# Shaping a minibinder against a bacterial four-helix bundle

A phenylalanine on one of the target's helices lay at the heart of this site, within reach of several binder side chains at once. The target was a bacterial four-helix bundle protein, possibly a single domain of it, and the binder was a 94-residue minibinder. All structures and effects described here came from prediction, and none was confirmed by experiment.

Target sequence: MGNYLSFEETPVWKKAHALILDIYKFTSKFPKEEQFALTSQLRRAAVSIEANIAESFGRFHFPDRLNFFYHARGSLEETKSHLLLSKDLGYLNQEDFGRLRSSAEQIGMDLNRVIATTRSKKDEQ

Starting binder: GEDEEKELAQFADNIYFLILMFIAQGEPRSDLLDALRRIFADSPDKLKKIMNFVNAAFDAGNIDSDDFDEFMKLFKALASGDDDDDDDDFAALR

In silico complex, binder last:
Amino acid sequence: MGNYLSFEETPVWKKAHALILDIYKFTSKFPKEEQFALTSQLRRAAVSIEANIAESFGRFHFPDRLNFFYHARGSLEETKSHLLLSKDLGYLNQEDFGRLRSSAEQIGMDLNRVIATTRSKKDEQ
Amino acid sequence: GEDEEKELAQFADNIYFLILMFIAQGEPRSDLLDALRRIFADSPDKLKKIMNFVNAAFDAGNIDSDDFDEFMKLFKALASGDDDDDDDDFAALR
């Protein structure tokens, strides 16, 4: 399993994983009526961030890898949208929302850096 | 056989991509070396096979000389267990 687990050593995957763990912690306190609504949708979007990063390691070609990073970025934006809704509904206080949003923004910057560098190497090939 | 060569090629390509990701994110070289050490901890034979794969890719013109030089510095540091490199700059691995 060492070969298939190399994605877990990447800094962006680690940051996404930490954000996901925090989201699970906070959403466990959301009202039960959200269990199959906002809680489920937020967790799904967040988990998709790291899942797409990991799936890129199952591909050979940089264009295929790059597509998964585009999907990860899309899932990150969806996660941010659900976090904002959670704050506006009163499920997250301003301080907790601020920390989660800051973590998501850092992941976004990292994803953009990986995308830019990967595109540069693809174009040189 | 052929399945082993394909698995090694996938692994080598994943290692290259991981190195590229660390460079893209601006991470310290020592963190990359620690990650690679964890990946190769029980597989010194795989490290040698990856070094041979990178050498072959360079000879075929598939890796530029700056990237090749940085890969070989990283792999030598892994082989010796020495993480002290005079240059923590990853610019050559871009």

The binder's first helix lay across that phenylalanine, target Phe57, while its second met target Ser6 and Glu9. Each round changed the best design so far and was compared with it.

## The periphery and the Glu9 flank

Round 1 introduced p.Asp66Ser in the binder's fourth helix, where the aspartate had no lasting contact with the target. Predicted binding was essentially unchanged, and the substitution was dropped. Serine found no partner either.

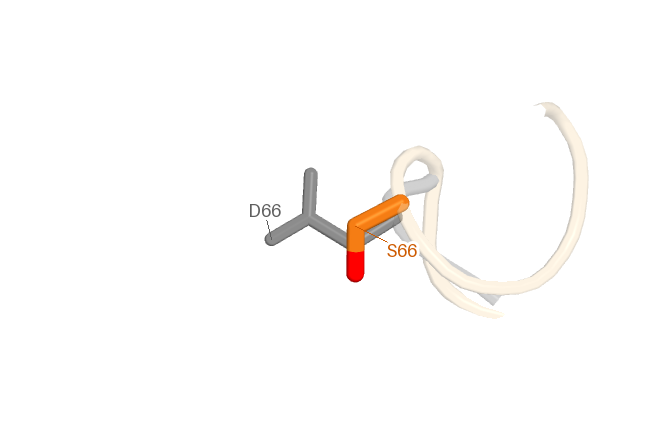
The p.Asp66Ser site, with no target residue near enough to draw; close-ups show old side chains in gray, new ones in orange and target residues in blue. Here and below, any dashes link polar atoms that lie close in one sampled model; the text counts only contacts that most of the models share.

In round 2, p.Arg38Tyr replaced a second-helix arginine that lay against target Glu9 and formed a salt bridge with it, close to the like charge of target Lys14. The substitution was predicted to impair binding and was discarded. The complex could not be modelled reliably, but losing the charge pair was a plausible cause.

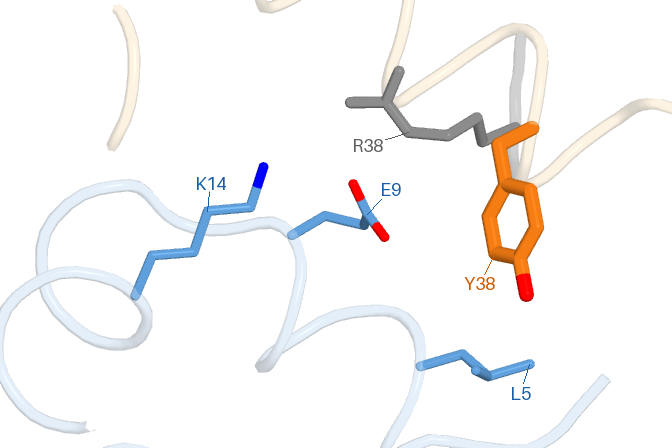
The p.Arg38Tyr substitution beside target Leu5, Glu9 and Lys14.

## The first helix and its neighbors

Round 3 tested p.Ala24Phe, at a first-helix alanine resting against target Val114 and Thr117. This was computed to be strongly unfavorable and was not kept. No dependable placement emerged; a ring probably could not fit where a methyl group had met the target's helix.

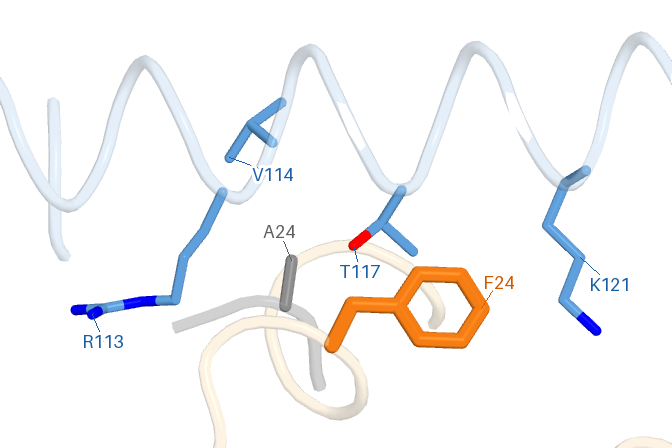
The p.Ala24Phe substitution with target Arg113, Val114, Thr117 and Lys121.

Round 4 combined p.Phe17Leu/p.Ala24Ile/p.Gln25Glu/p.Leu93Ile. Binder Phe17 had touched target Phe57, Arg65 and Phe69, and Ala24 had met Val114 and Thr117. Binder Gln25 had lain against target Pro11, Val12, Asp110 and Val114, hydrogen bonding to Asp110 and the Val12 backbone, while Leu93 had no regular partner.

The variant was a far poorer predicted binder and was set aside, its binding geometry unresolved. Glutamate might have repelled target Asp110, and isoleucine might have crowded position 24, but no single substitution could be blamed.

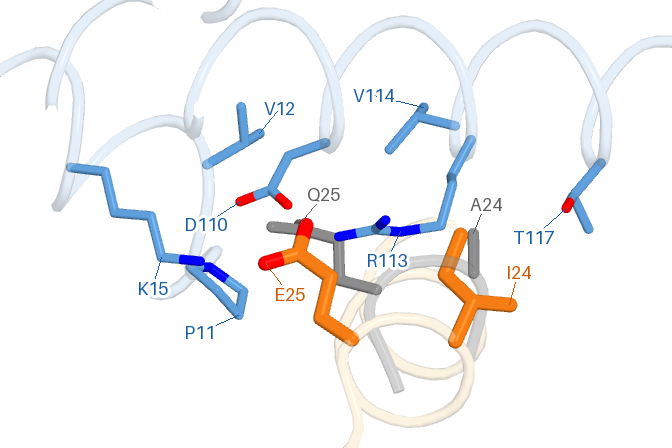
The p.Gln25Glu and p.Ala24Ile substitutions near target Pro11, Val12, Asp110, Val114 and Thr117.

With p.Ile39Asp, round 5 altered a second-helix residue nestled against target Ser6 and Glu9. The calculation disfavored it, so isoleucine stayed. Although the model was too uncertain to show contacts, trading a nonpolar surface for a negative charge beside a glutamate was a likely liability.

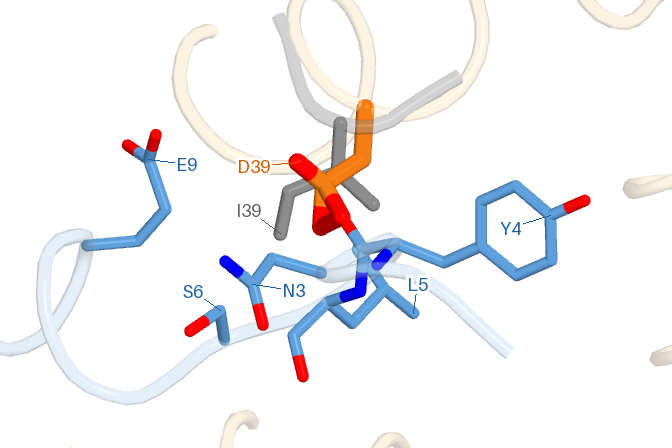
The p.Ile39Asp substitution with target Asn3, Tyr4, Leu5, Ser6 and Glu9.

Round 6 made p.Phe22Ile on the first helix, where the ring had covered target Glu9 and Pro11. The result was expected to be a weaker binder and was rejected. No trustworthy arrangement was found. Aromatic rings often sit well against proline, and the shorter, branched isoleucine may have been unable to span this patch.

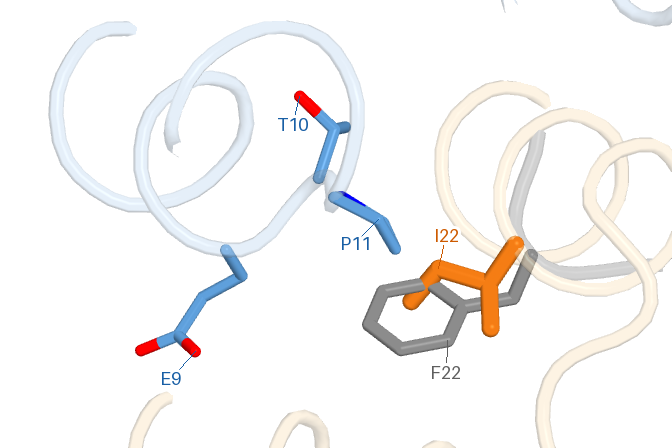
The p.Phe22Ile substitution against target Glu9, Thr10 and Pro11.

In round 7, p.Phe17Met exchanged the ring that contacted target Phe57, Arg65 and Phe69. The calculation found little difference, and phenylalanine remained. Methionine kept Arg65 and Phe69 and reached Phe62 in place of Phe57, suggesting that a flexible hydrophobic chain could serve this aromatic cluster comparably.

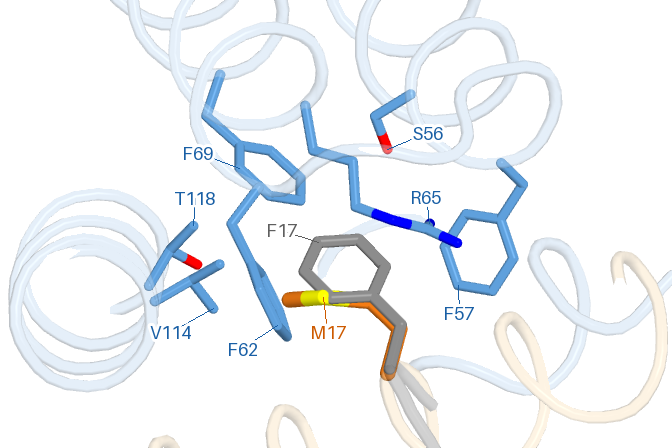
The p.Phe17Met substitution among target Phe57, Phe62, Arg65 and Phe69.

## The loops and the second helix

Round 8 applied p.Asp64Glu to a binder loop residue near the like charge of target Glu124. It was computed to be neutral and was not adopted. The longer side chain still placed a carboxylate near Glu124, so any repulsion presumably persisted.

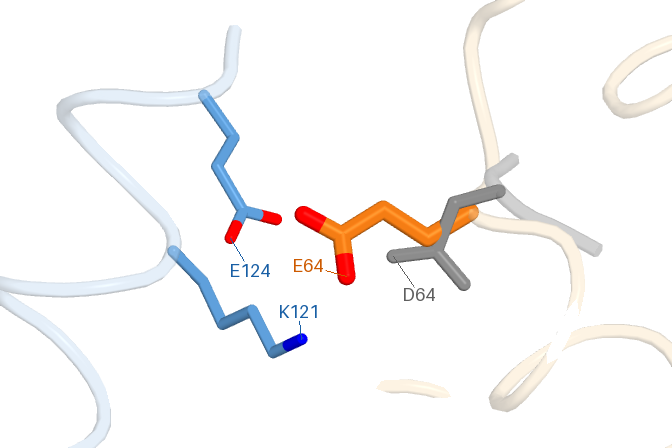
The p.Asp64Glu substitution near target Lys121 and Glu124.

Round 9 brought p.Leu93Trp to the binder's tail, where leucine had no consistent target contact. Predicted binding held level, and leucine was retained. Even the large indole did not engage the target.

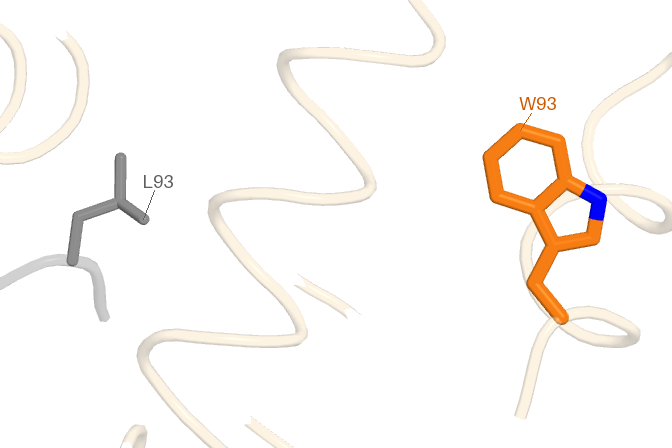
The p.Leu93Trp site, with the old binder laid onto the new pose and no target residue near enough to draw.

In round 10, p.Arg38Phe replaced the arginine paired with target Glu9. This was computed to be unfavorable and was abandoned. As with tyrosine, the complex was poorly defined. Both rings removed the positive charge, which suggested that the salt bridge outweighed any repulsion from target Lys14.

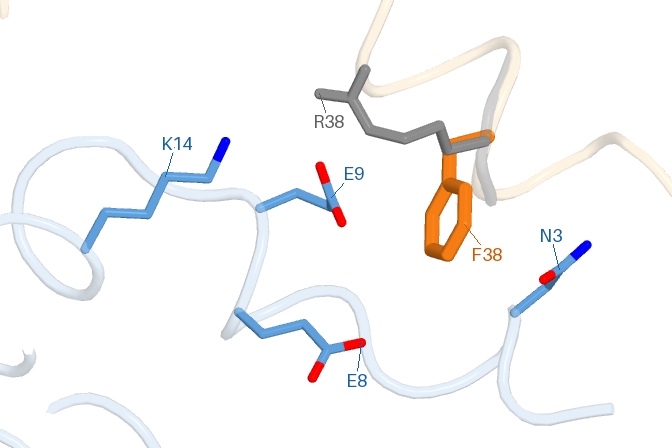
The p.Arg38Phe substitution with target Asn3, Glu8, Glu9 and Lys14.

## Around Phe57 and Arg65

Round 11 tested p.Met21Ile in the middle of the binding face, where methionine touched target Thr10, Phe57, Phe69 and Val114. The substitution was predicted to improve binding, and this became the best design so far. Isoleucine gave up Phe69 but held the other three. Its compact, less flexible side chain may have settled there more readily, though the contacts alone did not explain the gain.

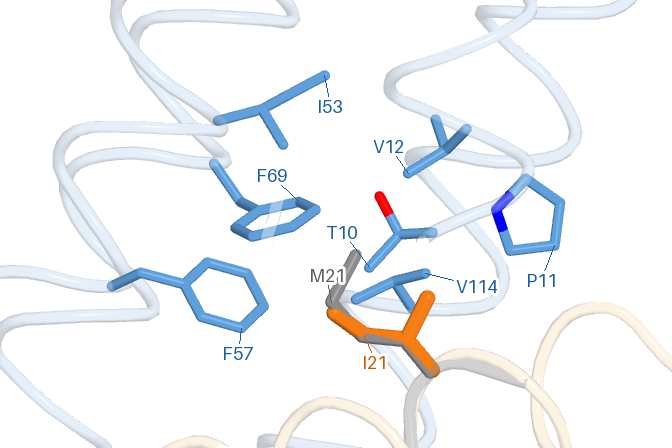
The p.Met21Ile substitution among target Thr10, Phe57, Phe69 and Val114.

Round 12 introduced p.Asp13Ser, at a first-helix aspartate that leaned on target Phe60 and formed a salt bridge with Arg65. The calculation favored it, and it was carried forward. Serine stayed against Phe60, hydrogen bonded to Arg65 and added a hydrogen bond to the Phe60 backbone. A hydroxyl can both donate and accept, and it costs less to shield from water than a carboxylate, which may explain why this salt bridge was expendable.

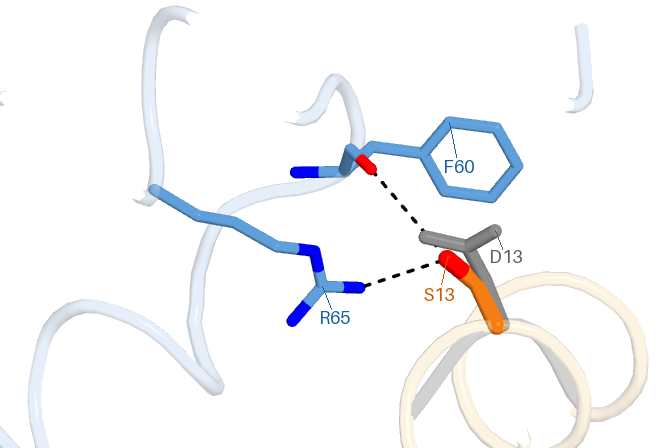
The p.Asp13Ser substitution beside target Phe60 and Arg65.

Round 13 joined p.Phe11Met/p.Tyr16Phe/p.Leu18Ile/p.Lys73Ser. On the first helix, Phe11 had only grazed target Asn3 and Ser6, Tyr16 had rested on target Phe62, and Leu18 had met target Ser6, Thr10 and Phe57. Lys73, on the fourth helix, had no stable partner.

The combination was expected to be a stronger binder, and all four substitutions were kept. Binder Met11, Phe16 and Ser73 made no persistent target contacts. Ile18 retained Ser6 and Phe57 but left Thr10, which binder Phe22 now reached. These shifts offered no clear explanation, and the benefit could be assigned only to the set.

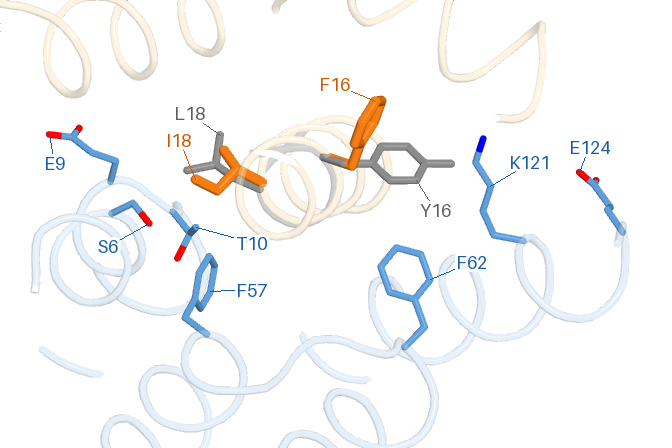
The p.Leu18Ile and p.Tyr16Phe substitutions with target Ser6, Thr10, Phe57 and Phe62.

In round 14, p.Phe17Trp enlarged a ring that by then touched target Phe57, Phe62, Arg65 and Phe69. Predicted binding was about the same, so phenylalanine stayed. Tryptophan kept those partners, added target Ser56, Val114 and Thr118, and hydrogen bonded to Ser56, while binder Ile21 reached target Phe69. The site evidently had room, but more contact did not translate into a computed advantage.

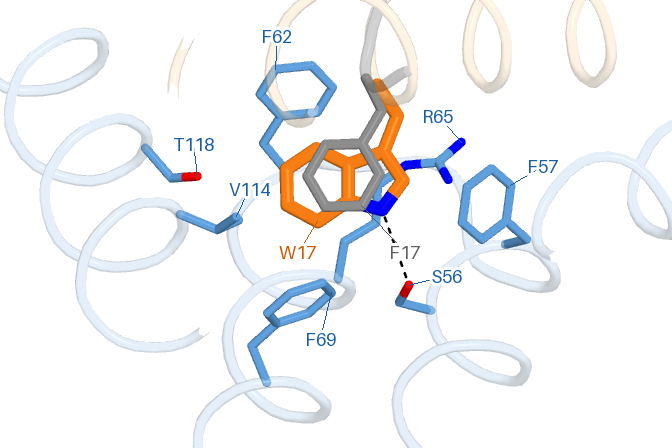
The p.Phe17Trp substitution among target Ser56, Phe57, Phe62, Arg65, Phe69, Val114 and Thr118.

Round 15 made the reversion p.Ile18Leu, where isoleucine lay against target Ser6 and Phe57. The calculation scarcely distinguished the two, and isoleucine remained. Leucine regained target Thr10 as binder Phe22 lost it. This apparently even trade suggested that position 18 alone had not driven the gain in round 13.

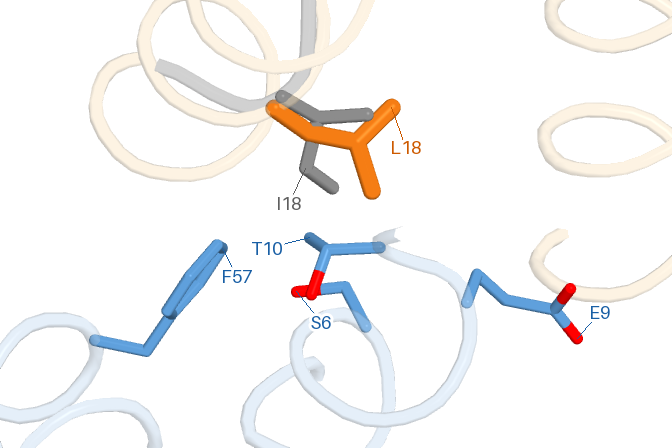
The p.Ile18Leu substitution with target Ser6, Glu9, Thr10 and Phe57.

## The third helix

Round 16 tried p.Asp45Glu, at a binder residue with no sustained target contact. It left predicted binding much as it was and was not taken up. Glutamate likewise stayed clear of the interface.

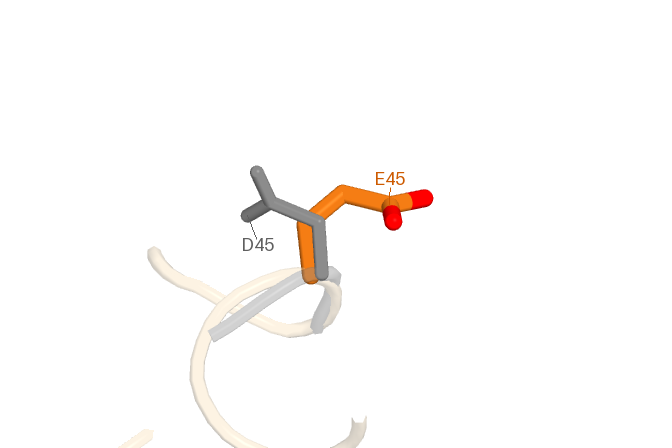
The p.Asp45Glu site, with no target residue near enough to draw.

## What the target wanted

The best design overall came from round 13 and carried p.Phe11Met/p.Asp13Ser/p.Tyr16Phe/p.Leu18Ile/p.Met21Ile/p.Lys73Ser. It was a far better predicted binder than the start, with a confidently modelled interface.

Final binder: GEDEEKELAQMASNIFFIILIFIAQGEPRSDLLDALRRIFADSPDKLKKIMNFVNAAFDAGNIDSDDFDEFMSLFKALASGDDDDDDDDFAALR

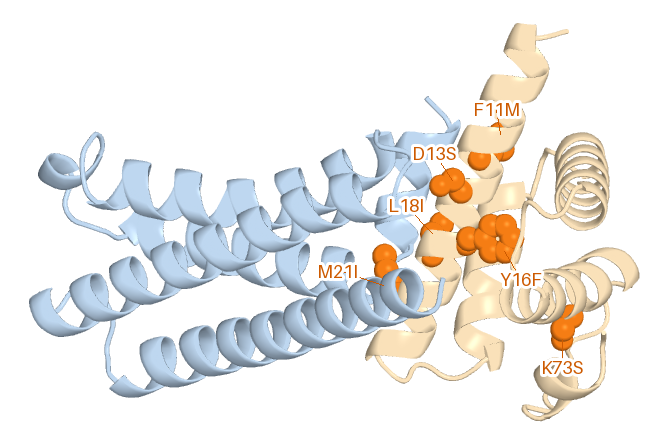
The final complex, with the target in pale blue, the binder in pale orange and side chains that differ from the start as orange spheres.

The predictions favored a hydrophobic first-helix face over target Phe57. Isoleucine was preferred to methionine at binder position 21, while position 18 accepted isoleucine or leucine, and position 17 accepted phenylalanine, methionine or tryptophan. Beside these, the calculations favored the ring of Phe22 against target Pro11 and a small Ala24 against target Val114 and Thr117.

Polar contacts framed that face. Serine was favored over aspartate at binder position 13, where it linked target Arg65 and the Phe60 backbone. Binder Gln10, Asn14 and Gln25 supplied further hydrogen bonds, and Asp67 paired with target Lys121, although none of these was tested alone. At target Glu9, the predictions favored a positive Arg38 and a nonpolar Ile39 on the binder.

The substitutions to avoid, by the same predictions, were a bulky ring at position 24, aromatics in place of Arg38, aspartate at 39 and isoleucine at 22. Single changes at peripheral positions 45, 64, 66 and 93 offered no computed benefit.